Fitting an antibody to the surface of PilM

The binder covered a patch of loops, helical turns and strand on PilM, a type IV pilus biogenesis protein from Rosenbergiella. Leucines and a tyrosine lay among several glutamates there, offering both greasy and charged surface to an antibody Fv. All structures and binding effects described here came from computation, and none was measured in an experiment.

The target sequence: MRSAEYDARYIVDYVDEISELQYKYPELPITEIPSLIKEKEAIRIFHVSSDEKLYLWVNNEDSLYSSLNDALGGSLVLGYYKQGVILNSFGSIVDARPPQGITEGSLVIIFRN

The starting design: VH: QVQLVQSGAEVKKPGSSVKVSCKASGGRLIFYWYSWVRQAPGQGLEWMGGILLVLDTINYAQKFQGRVTITADESTSTAYMELSSLRSEDTAVYYCARFRMLEEPEAFWGQGTLVTVSS VL: DIVMTQSPDSLAVSLGERATINCKSSQSPLYSSSGRPALAWYQQKPGQPPKLLIYWASTRESGVPDRFSGSGSGTDFTLTISSLQAEDVAVYYCQQYRNRVWTFGQGTKVEIK

Predicted complex (target, then binder):
């Protein structure tokens, strides 16, 4: 059984690959970057794009939010998909109109332009 | 319009090597996966390997590991495949293909390069 | 490596009748990031490079006639030509493209009965 800290590391590695490409190649649309990088076999990381934003999402698990928040250091938008919006841990809306297809209760990471 | 133009047909002796080129138009070469696929006469399609230069990633099919070398040159927008220690069973048409795994995947194929290996 | 197995090896179908080609993979070609199978179907005529017909298992490439359809999930996939035309005489290949490693089925030759 994997721990949330273990899963968070795979997610952070994936996020870092996207961020590095975005920084190094500004002409490359953020929404196209996942097509270039290798999937993480240990954890399923879903992606969907809307309005030139990239949404990564994973099934939530105990302690995963806190592990990701610690590892990402608040540099990206992190929240939960609930009832058609994305909420942070304080219950505030951080994205009011996310794209369809995100599973209820999922943990979501949003890349900003 | 994307076009992949491959080098011309070659006749080779057993034991030699061949290097096939694939010149691409459209976009920066580094952002696309370039695959090499061969097809012996009357046979099916056989993936040999591919390269994604932006990530310095090269994958080879196990069958060809050790005999195939895939490279690319961004400055000339050209991908290359070199097959060494040629045998008669390496006689085939060699295709390059450019690919992006987008919502609507982009797949473009070169015209093919016939390599004939005969003693 | 994912092994792709097609059946039948050859198929003779009367003009206007349905042709069905099956493809089985040794493991699921599911691209977990999008939740769709990374599975394609190609048509190849003599002396020509392969032509993409279907991607993501069931999505038809632009310009491909409606009589071509793809279906399936898990490890079992099908290409259907609903009403065979003379120009459909060709060899058809299934192909998986997950994780930047390609595997082709052995091909199915379709002929007019």
């Amino acid at each position: 059984m994997r721990s949330a800290e273990y899963d968070a590391r795979y997610i952070v590695d994936y996020v870092d690959e996207i961020s590095e490409l975005q920084y190094k190649y500004p002409e490359l649309p953020i929404t196209e970057i996942p097509s270039l990088i290798k999937e993480k076999e240990a954890i399923r990381i879903f992606h969907v794009s809307s309005d030139e934003k990239l949404y990564l999402w994973v099934n939530n698990e105990d302690s995963l939010y806190s592990s990701l928040n610690d590892a990402l250091g608040g540099s990206l938008v992190l929240g939960y998909y609930k009832q058609g919006v994305i909420l942070n841990s304080f219950g505030s809306i951080v994205d009011a109109r996310p794209p369809q297809g995100i599973t209820e209760g999922s943990l979501v990471i949003i890349f900003r332009n | 319009q994307v076009q992949l133009v491959q080098s011309g047909a070659e006749v080779k002796k057993p034991g030699s090597s061949v290097k096939v080129s694939c010149k691409a138009s459209g976009g920066r070469l580094i952002f696309y996966w370039y695959s090499w696929v061969r097809q012996a006469p009357g046979q099916g399609l056989e993936w040999m390997g591919g390269i994604l230069l932006v990530l310095d990633t090269i994958n080879y099919a196990q069958k060809f590991q050790g005999r195939v070398t895939i490279t690319a040159d961004e400055s000339t927008s050209t991908a290359y495949m070199e097959l060494s220690s040629l045998r008669s069973e390496d006689t085939a048409v060699y295709y390059c293909a450019r690919f992006r795994m987008l919502e609507e995947p982009e797949a473009f194929w070169g015209q093919g390069t016939l390599v004939t290996v005969s003693s | 490596d994912i092994v792709m197995t097609q059946s039948p090896d050859s198929l003779a179908v009367s003009l206007g009748e349905r042709a069905t080609i099956n493809c089985k993979s040794s493991q699921s070609p599911l691209y977990s990031s999008s939740g769709r199978p990374a599975l394609a179907w190609y048509q190849q005529k003599p002396g020509q490079p392969p032509k993409l017909l279907i991607y993501w298992a069931s999505t038809r490439e632009s310009g491909v006639p409606d009589r071509f359809s793809g279906s399936g999930s898990g490890t079992d996939f099908t290409l259907t030509i609903s009403s065979l035309q003379a120009e459909d005489v060709a060899v058809y290949y299934c192909q998986q493209y997950r994780n930047r490693v390609w595997t082709f089925g052995q091909g199915t030759k379709v002929e007019i009965k």

Numbering runs sequentially along each chain. Binder residues are marked VH or VL, and unmarked residues belong to PilM. Each variant was compared with its parent, the best design up to that point.

The first variant combined VH R28L, VH F31Y and VL S33W. VH R28 had formed a salt bridge with E27, and VH F31 had rested on Y25, E27 and L28. VL S33 had hydrogen-bonded to E39 and the I45 backbone while touching H47. After these swaps, the binder was predicted to bind far more loosely. No reliable pose emerged. The missing salt bridge or the bulky tryptophan could have been responsible, but the effects could not be separated.

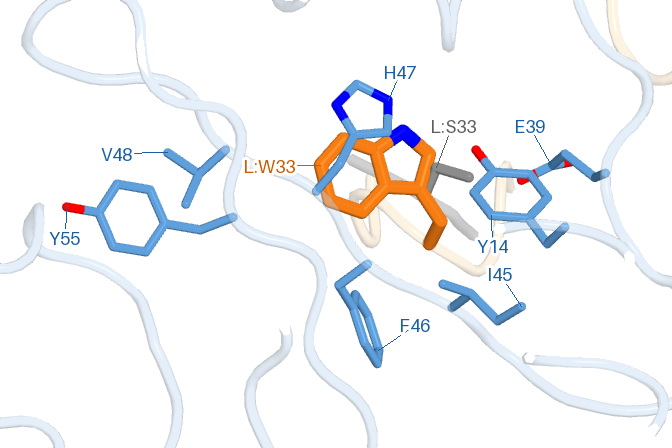
VL S33W laid onto the parent's pose near E39, I45 and H47, with the old side chain gray, the new one orange and target residues blue. Each close-up shows one of several predicted models, with close polar atoms joined by dashes; the description keeps to bonds found in a majority of the models.

Next came VL L30R, VL Y31F and VL N99D. VL Y31 had packed against E39, while VL L30 had grazed E39 and R44, and VL N99 had grazed E39 and E41. For this binder, the modelled association was strongly disfavored relative to the parent. Its placement was uncertain, though an aspartate beside two glutamates may have been repelled.

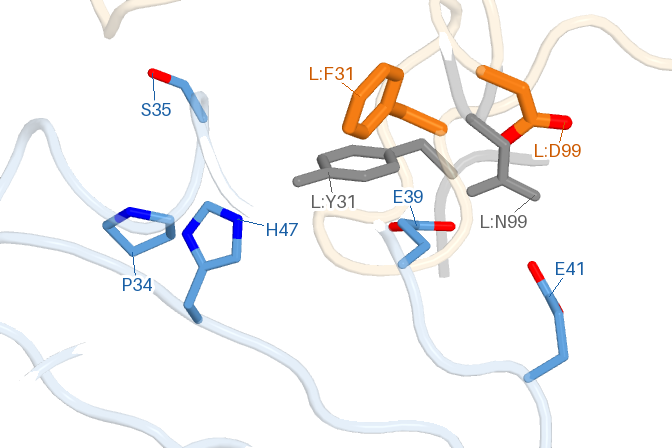
VL Y31F and VL N99D beside E39, E41 and H47.

VL S33G removed the serine side chain that had sat among E39, I45 and H47. Applied to the parent, it favored binding in the prediction and was carried forward. The glycine made a backbone-to-backbone hydrogen bond with H47, VL Y31 gained its own bond to H47, and VL S32 gained one to R44. Glycine's small size and flexibility probably let the loop settle against the target's strand.

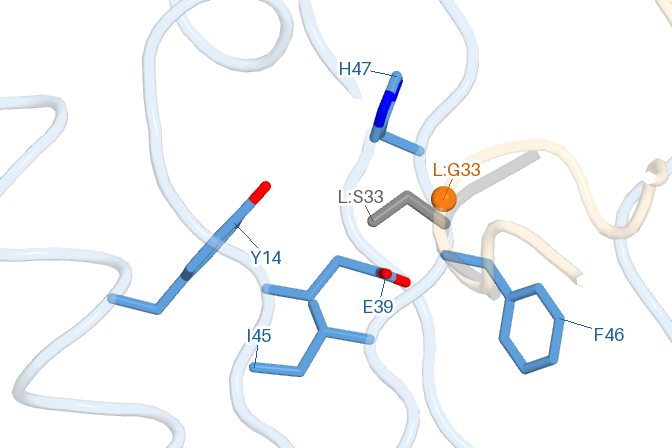
VL S33G with E39, I45, F46 and H47.

VL Y31F, now alone, took the hydroxyl off the tyrosine that had packed on E39 and bonded to H47. After the swap, predicted binding was much weaker. The ring still touched both residues, and VH M101 gained a backbone bond to S35, but the bonds to H47 from VL Y31 and VL G33 both vanished. The hydroxyl apparently helped hold the loop in place.

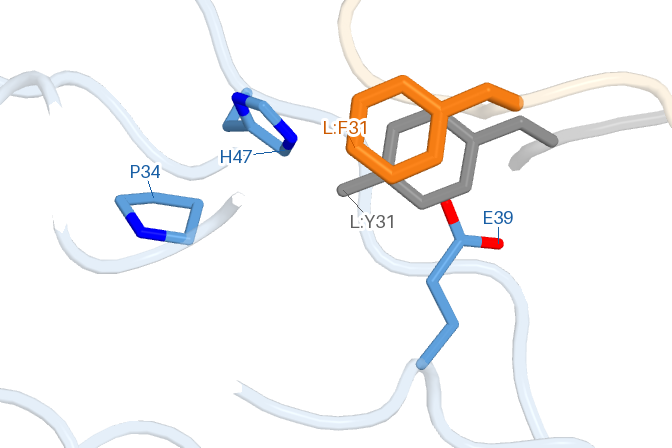
VL Y31F near P34, E39 and H47.

VL Y31N put a short amide at the same spot between E39 and H47. The computed association was heavily disfavored relative to the parent, with no trustworthy pose. Asparagine can form hydrogen bonds, so the position seemed to need tyrosine's ring and reach as well as its polarity.

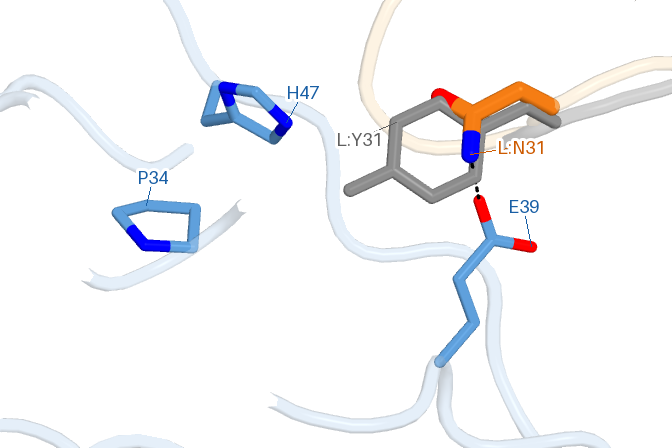
VL Y31N near P34, E39 and H47.

Another variant joined VL Y31K with VH R100N and VL R98N. VH R100 had made a salt bridge with E32, bonded to its backbone and to S35, and touched L36. VL R98 had paired with E39 and E41. Applied to the parent, the trio sharply disfavored predicted binding. No dependable pose was found. Removing two arginines from an acidic surface was plausibly costly, though losing the tyrosine might have sufficed.

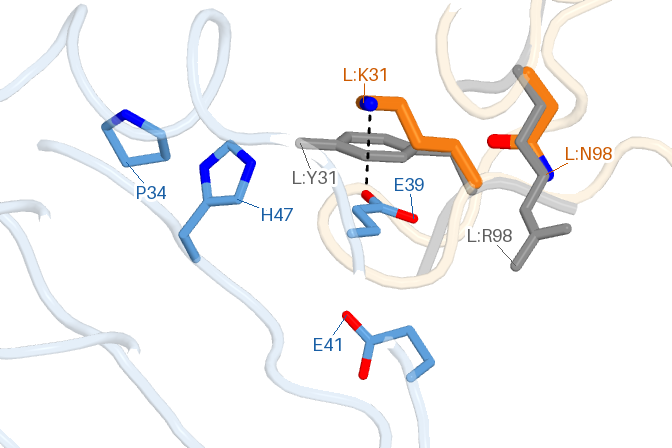
VL Y31K and VL R98N with E39, E41 and H47.

VH F31L, VH L52M and VL Y31R changed, respectively, the ring on Y25, E27 and L28, the leucine on L36, and the tyrosine at E39 and H47. After these swaps, the binder was expected to bind much more loosely. Its pose was unresolved. A positive charge near E39 apparently did not make up for what was lost, although no single swap could be blamed.

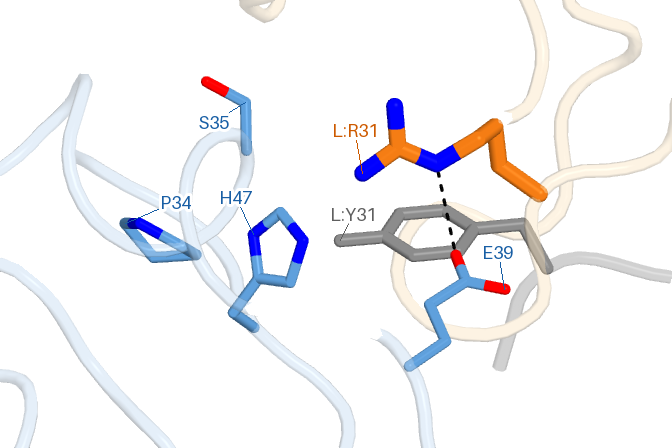
VL Y31R near P34, S35, E39 and H47.

VH I30L shifted the branch point of a side chain that had leaned on Y25. For the binder carrying it, the predicted association was disfavored relative to the parent. Leucine still touched Y25, but VH R100 lost contact with L36 and VL S32 lost its hydrogen bond to R44. Those distant losses hinted at a shift in how the Fv sat.

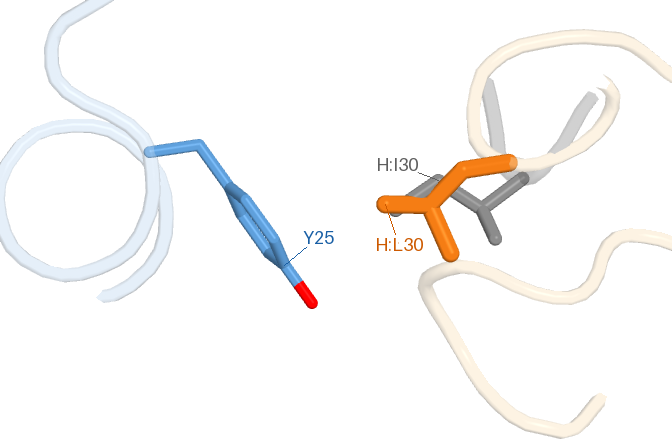
VH I30L against Y25.

VH L55V shortened a side chain that had packed against L21. Applied to the parent, it favored binding in the model and was kept. Valine still reached L21, and neighboring VH V54 picked up L36, although the bond from VL S32 to R44 disappeared. The smaller residue may have let this loop nestle closer to the leucines.

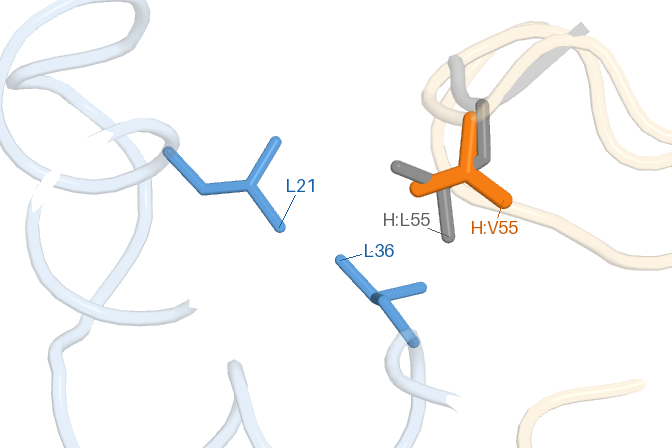
VH L55V with L21 and L36.

VL S32F, VL G35Q and VL R100F arrived together. VL S32 had hydrogen-bonded to E39 and R44, VL G35 had brushed R44, and VL R100 had bonded to the L36 backbone and lain against K38. After these swaps, the binder was predicted to bind tighter and became the parent. VL F32 kept a backbone bond to E39 and lay across E39, E41 and R44. VL Q35 reached F46, and VL F100 covered L36, I37 and K38. VL G33 and VL N99 also gained hydrogen bonds with E39, and VL R98 gained a salt bridge with E41. The group probably helped by burying more surface, including the greasy stems of charged side chains.

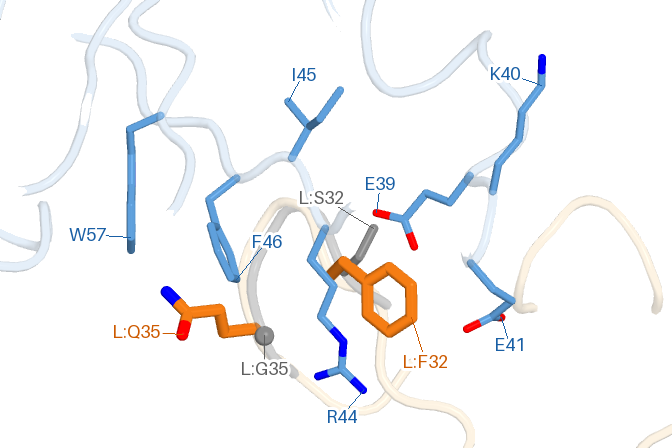
VL S32F and VL G35Q with E39, E41, R44 and F46.

VH L52M, VH M101P and VL S34N followed. VH L52 had packed on L36, while VH M101 and VL S34 had only skimmed S35 and H47, respectively. For this binder, the computed association was favored over the parent, and all three were retained. VH M52 stayed on L36, VH P101 settled onto S35, and VL N34 remained at the fringe of H47. Proline may have stiffened its loop, but the modest contact changes did not single out a cause.

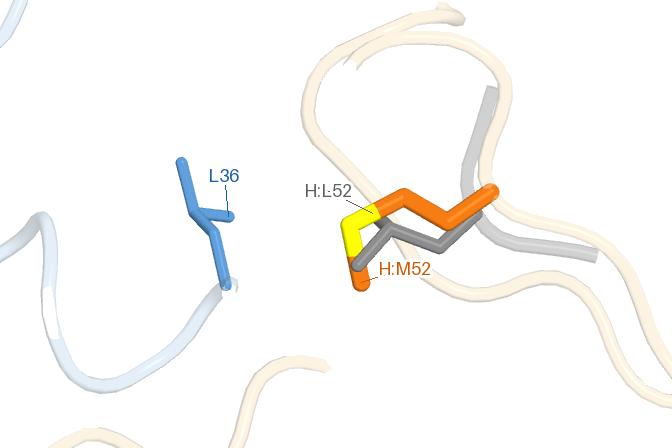
VH L52M against L36.

VH R28I, VL L30S and VL Y31L replaced the salt-bridge partner of E27, a leucine skirting E39 and R44, and the tyrosine bonded to H47. Applied to the parent, they strongly disfavored predicted binding. No convincing pose remained, perhaps because two polar anchors had gone at once.

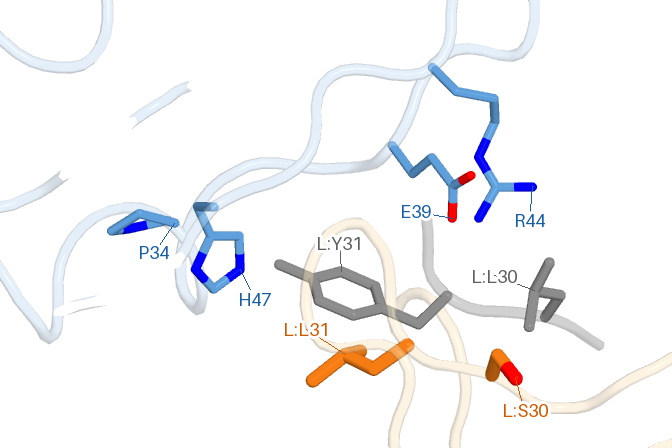
VL Y31L and VL L30S near E39, R44 and H47.

VL F32S restored serine where phenylalanine had packed on E39 and R44 and made a backbone bond to E39. After the swap, the binder was expected to bind more loosely. Serine hydrogen-bonded to both residues, but VL G33 lost its backbone bond to E39. This isolated one member of the earlier trio and suggested that the ring's coverage outweighed serine's bonds.

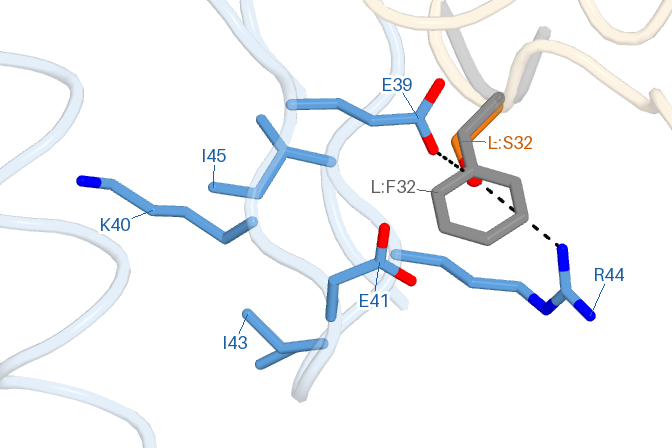
VL F32S with E39, E41 and R44.

VL Y31N, VL N34S and VL F100N altered the tyrosine on E39 and H47, the asparagine just brushing H47, and the ring over L36, I37 and K38. The modelled association was greatly disfavored relative to the parent. VL N31 hardly reached E39, VL S34 stayed peripheral, and VL N100 held no lasting contact. Losing both rings probably mattered, though VL Y31N alone had already been very damaging.

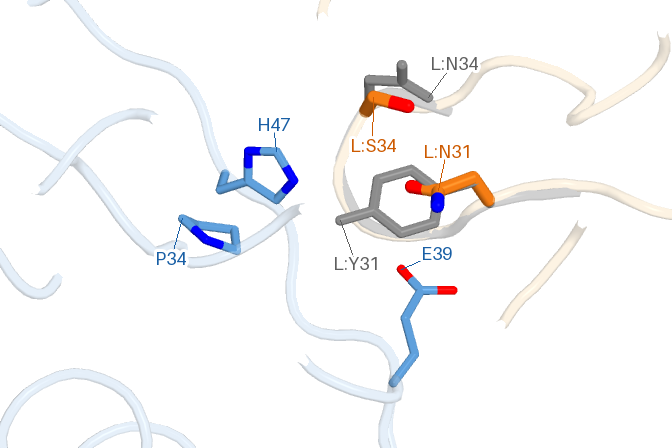
VL Y31N and VL N34S near P34, E39 and H47.

The best design overall carried VH L52M, L55V and M101P with VL S32F, S33G, S34N, G35Q and R100F. It was predicted to bind far better than the start, with a confidently modelled interface.

Its sequence: VH: QVQLVQSGAEVKKPGSSVKVSCKASGGRLIFYWYSWVRQAPGQGLEWMGGIMLVVDTINYAQKFQGRVTITADESTSTAYMELSSLRSEDTAVYYCARFRPLEEPEAFWGQGTLVTVSS VL: DIVMTQSPDSLAVSLGERATINCKSSQSPLYFGNQRPALAWYQQKPGQPPKLLIYWASTRESGVPDRFSGSGSGTDFTLTISSLQAEDVAVYYCQQYRNFVWTFGQGTKVEIK

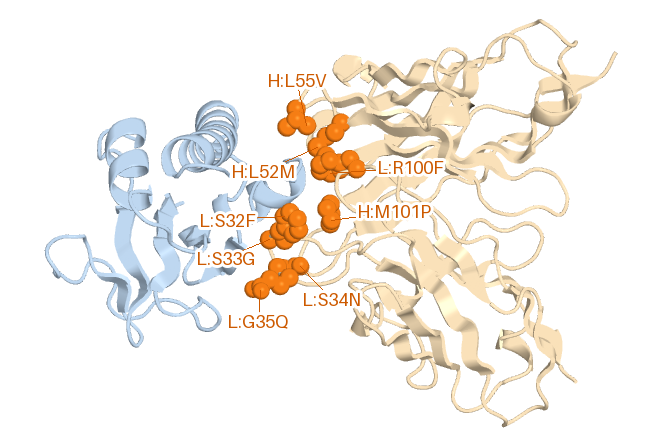
The final complex, with PilM pale blue, the binder pale orange and side chains differing from the start as orange spheres.

On this surface, the predictions favored a precisely shaped VL loop against E39, R44 and H47: tyrosine at VL 31 for its ring and hydroxyl, phenylalanine at VL 32 for coverage, and glycine at VL 33 for a close backbone approach. They also favored hydrophobic side chains over L21, Y25, L28 and L36, with isoleucine preferred to leucine at VH 30 and valine to leucine at VH 55. The best design kept phenylalanines at VH 31 and VL 100, and arginines at VH 28, VH 100 and VL 98 opposite the glutamates, though none of these was tested alone. The predictions argued against shrinking VL F32 to serine and, above all, against replacing VL Y31, since every variant that did so fared far worse than its parent.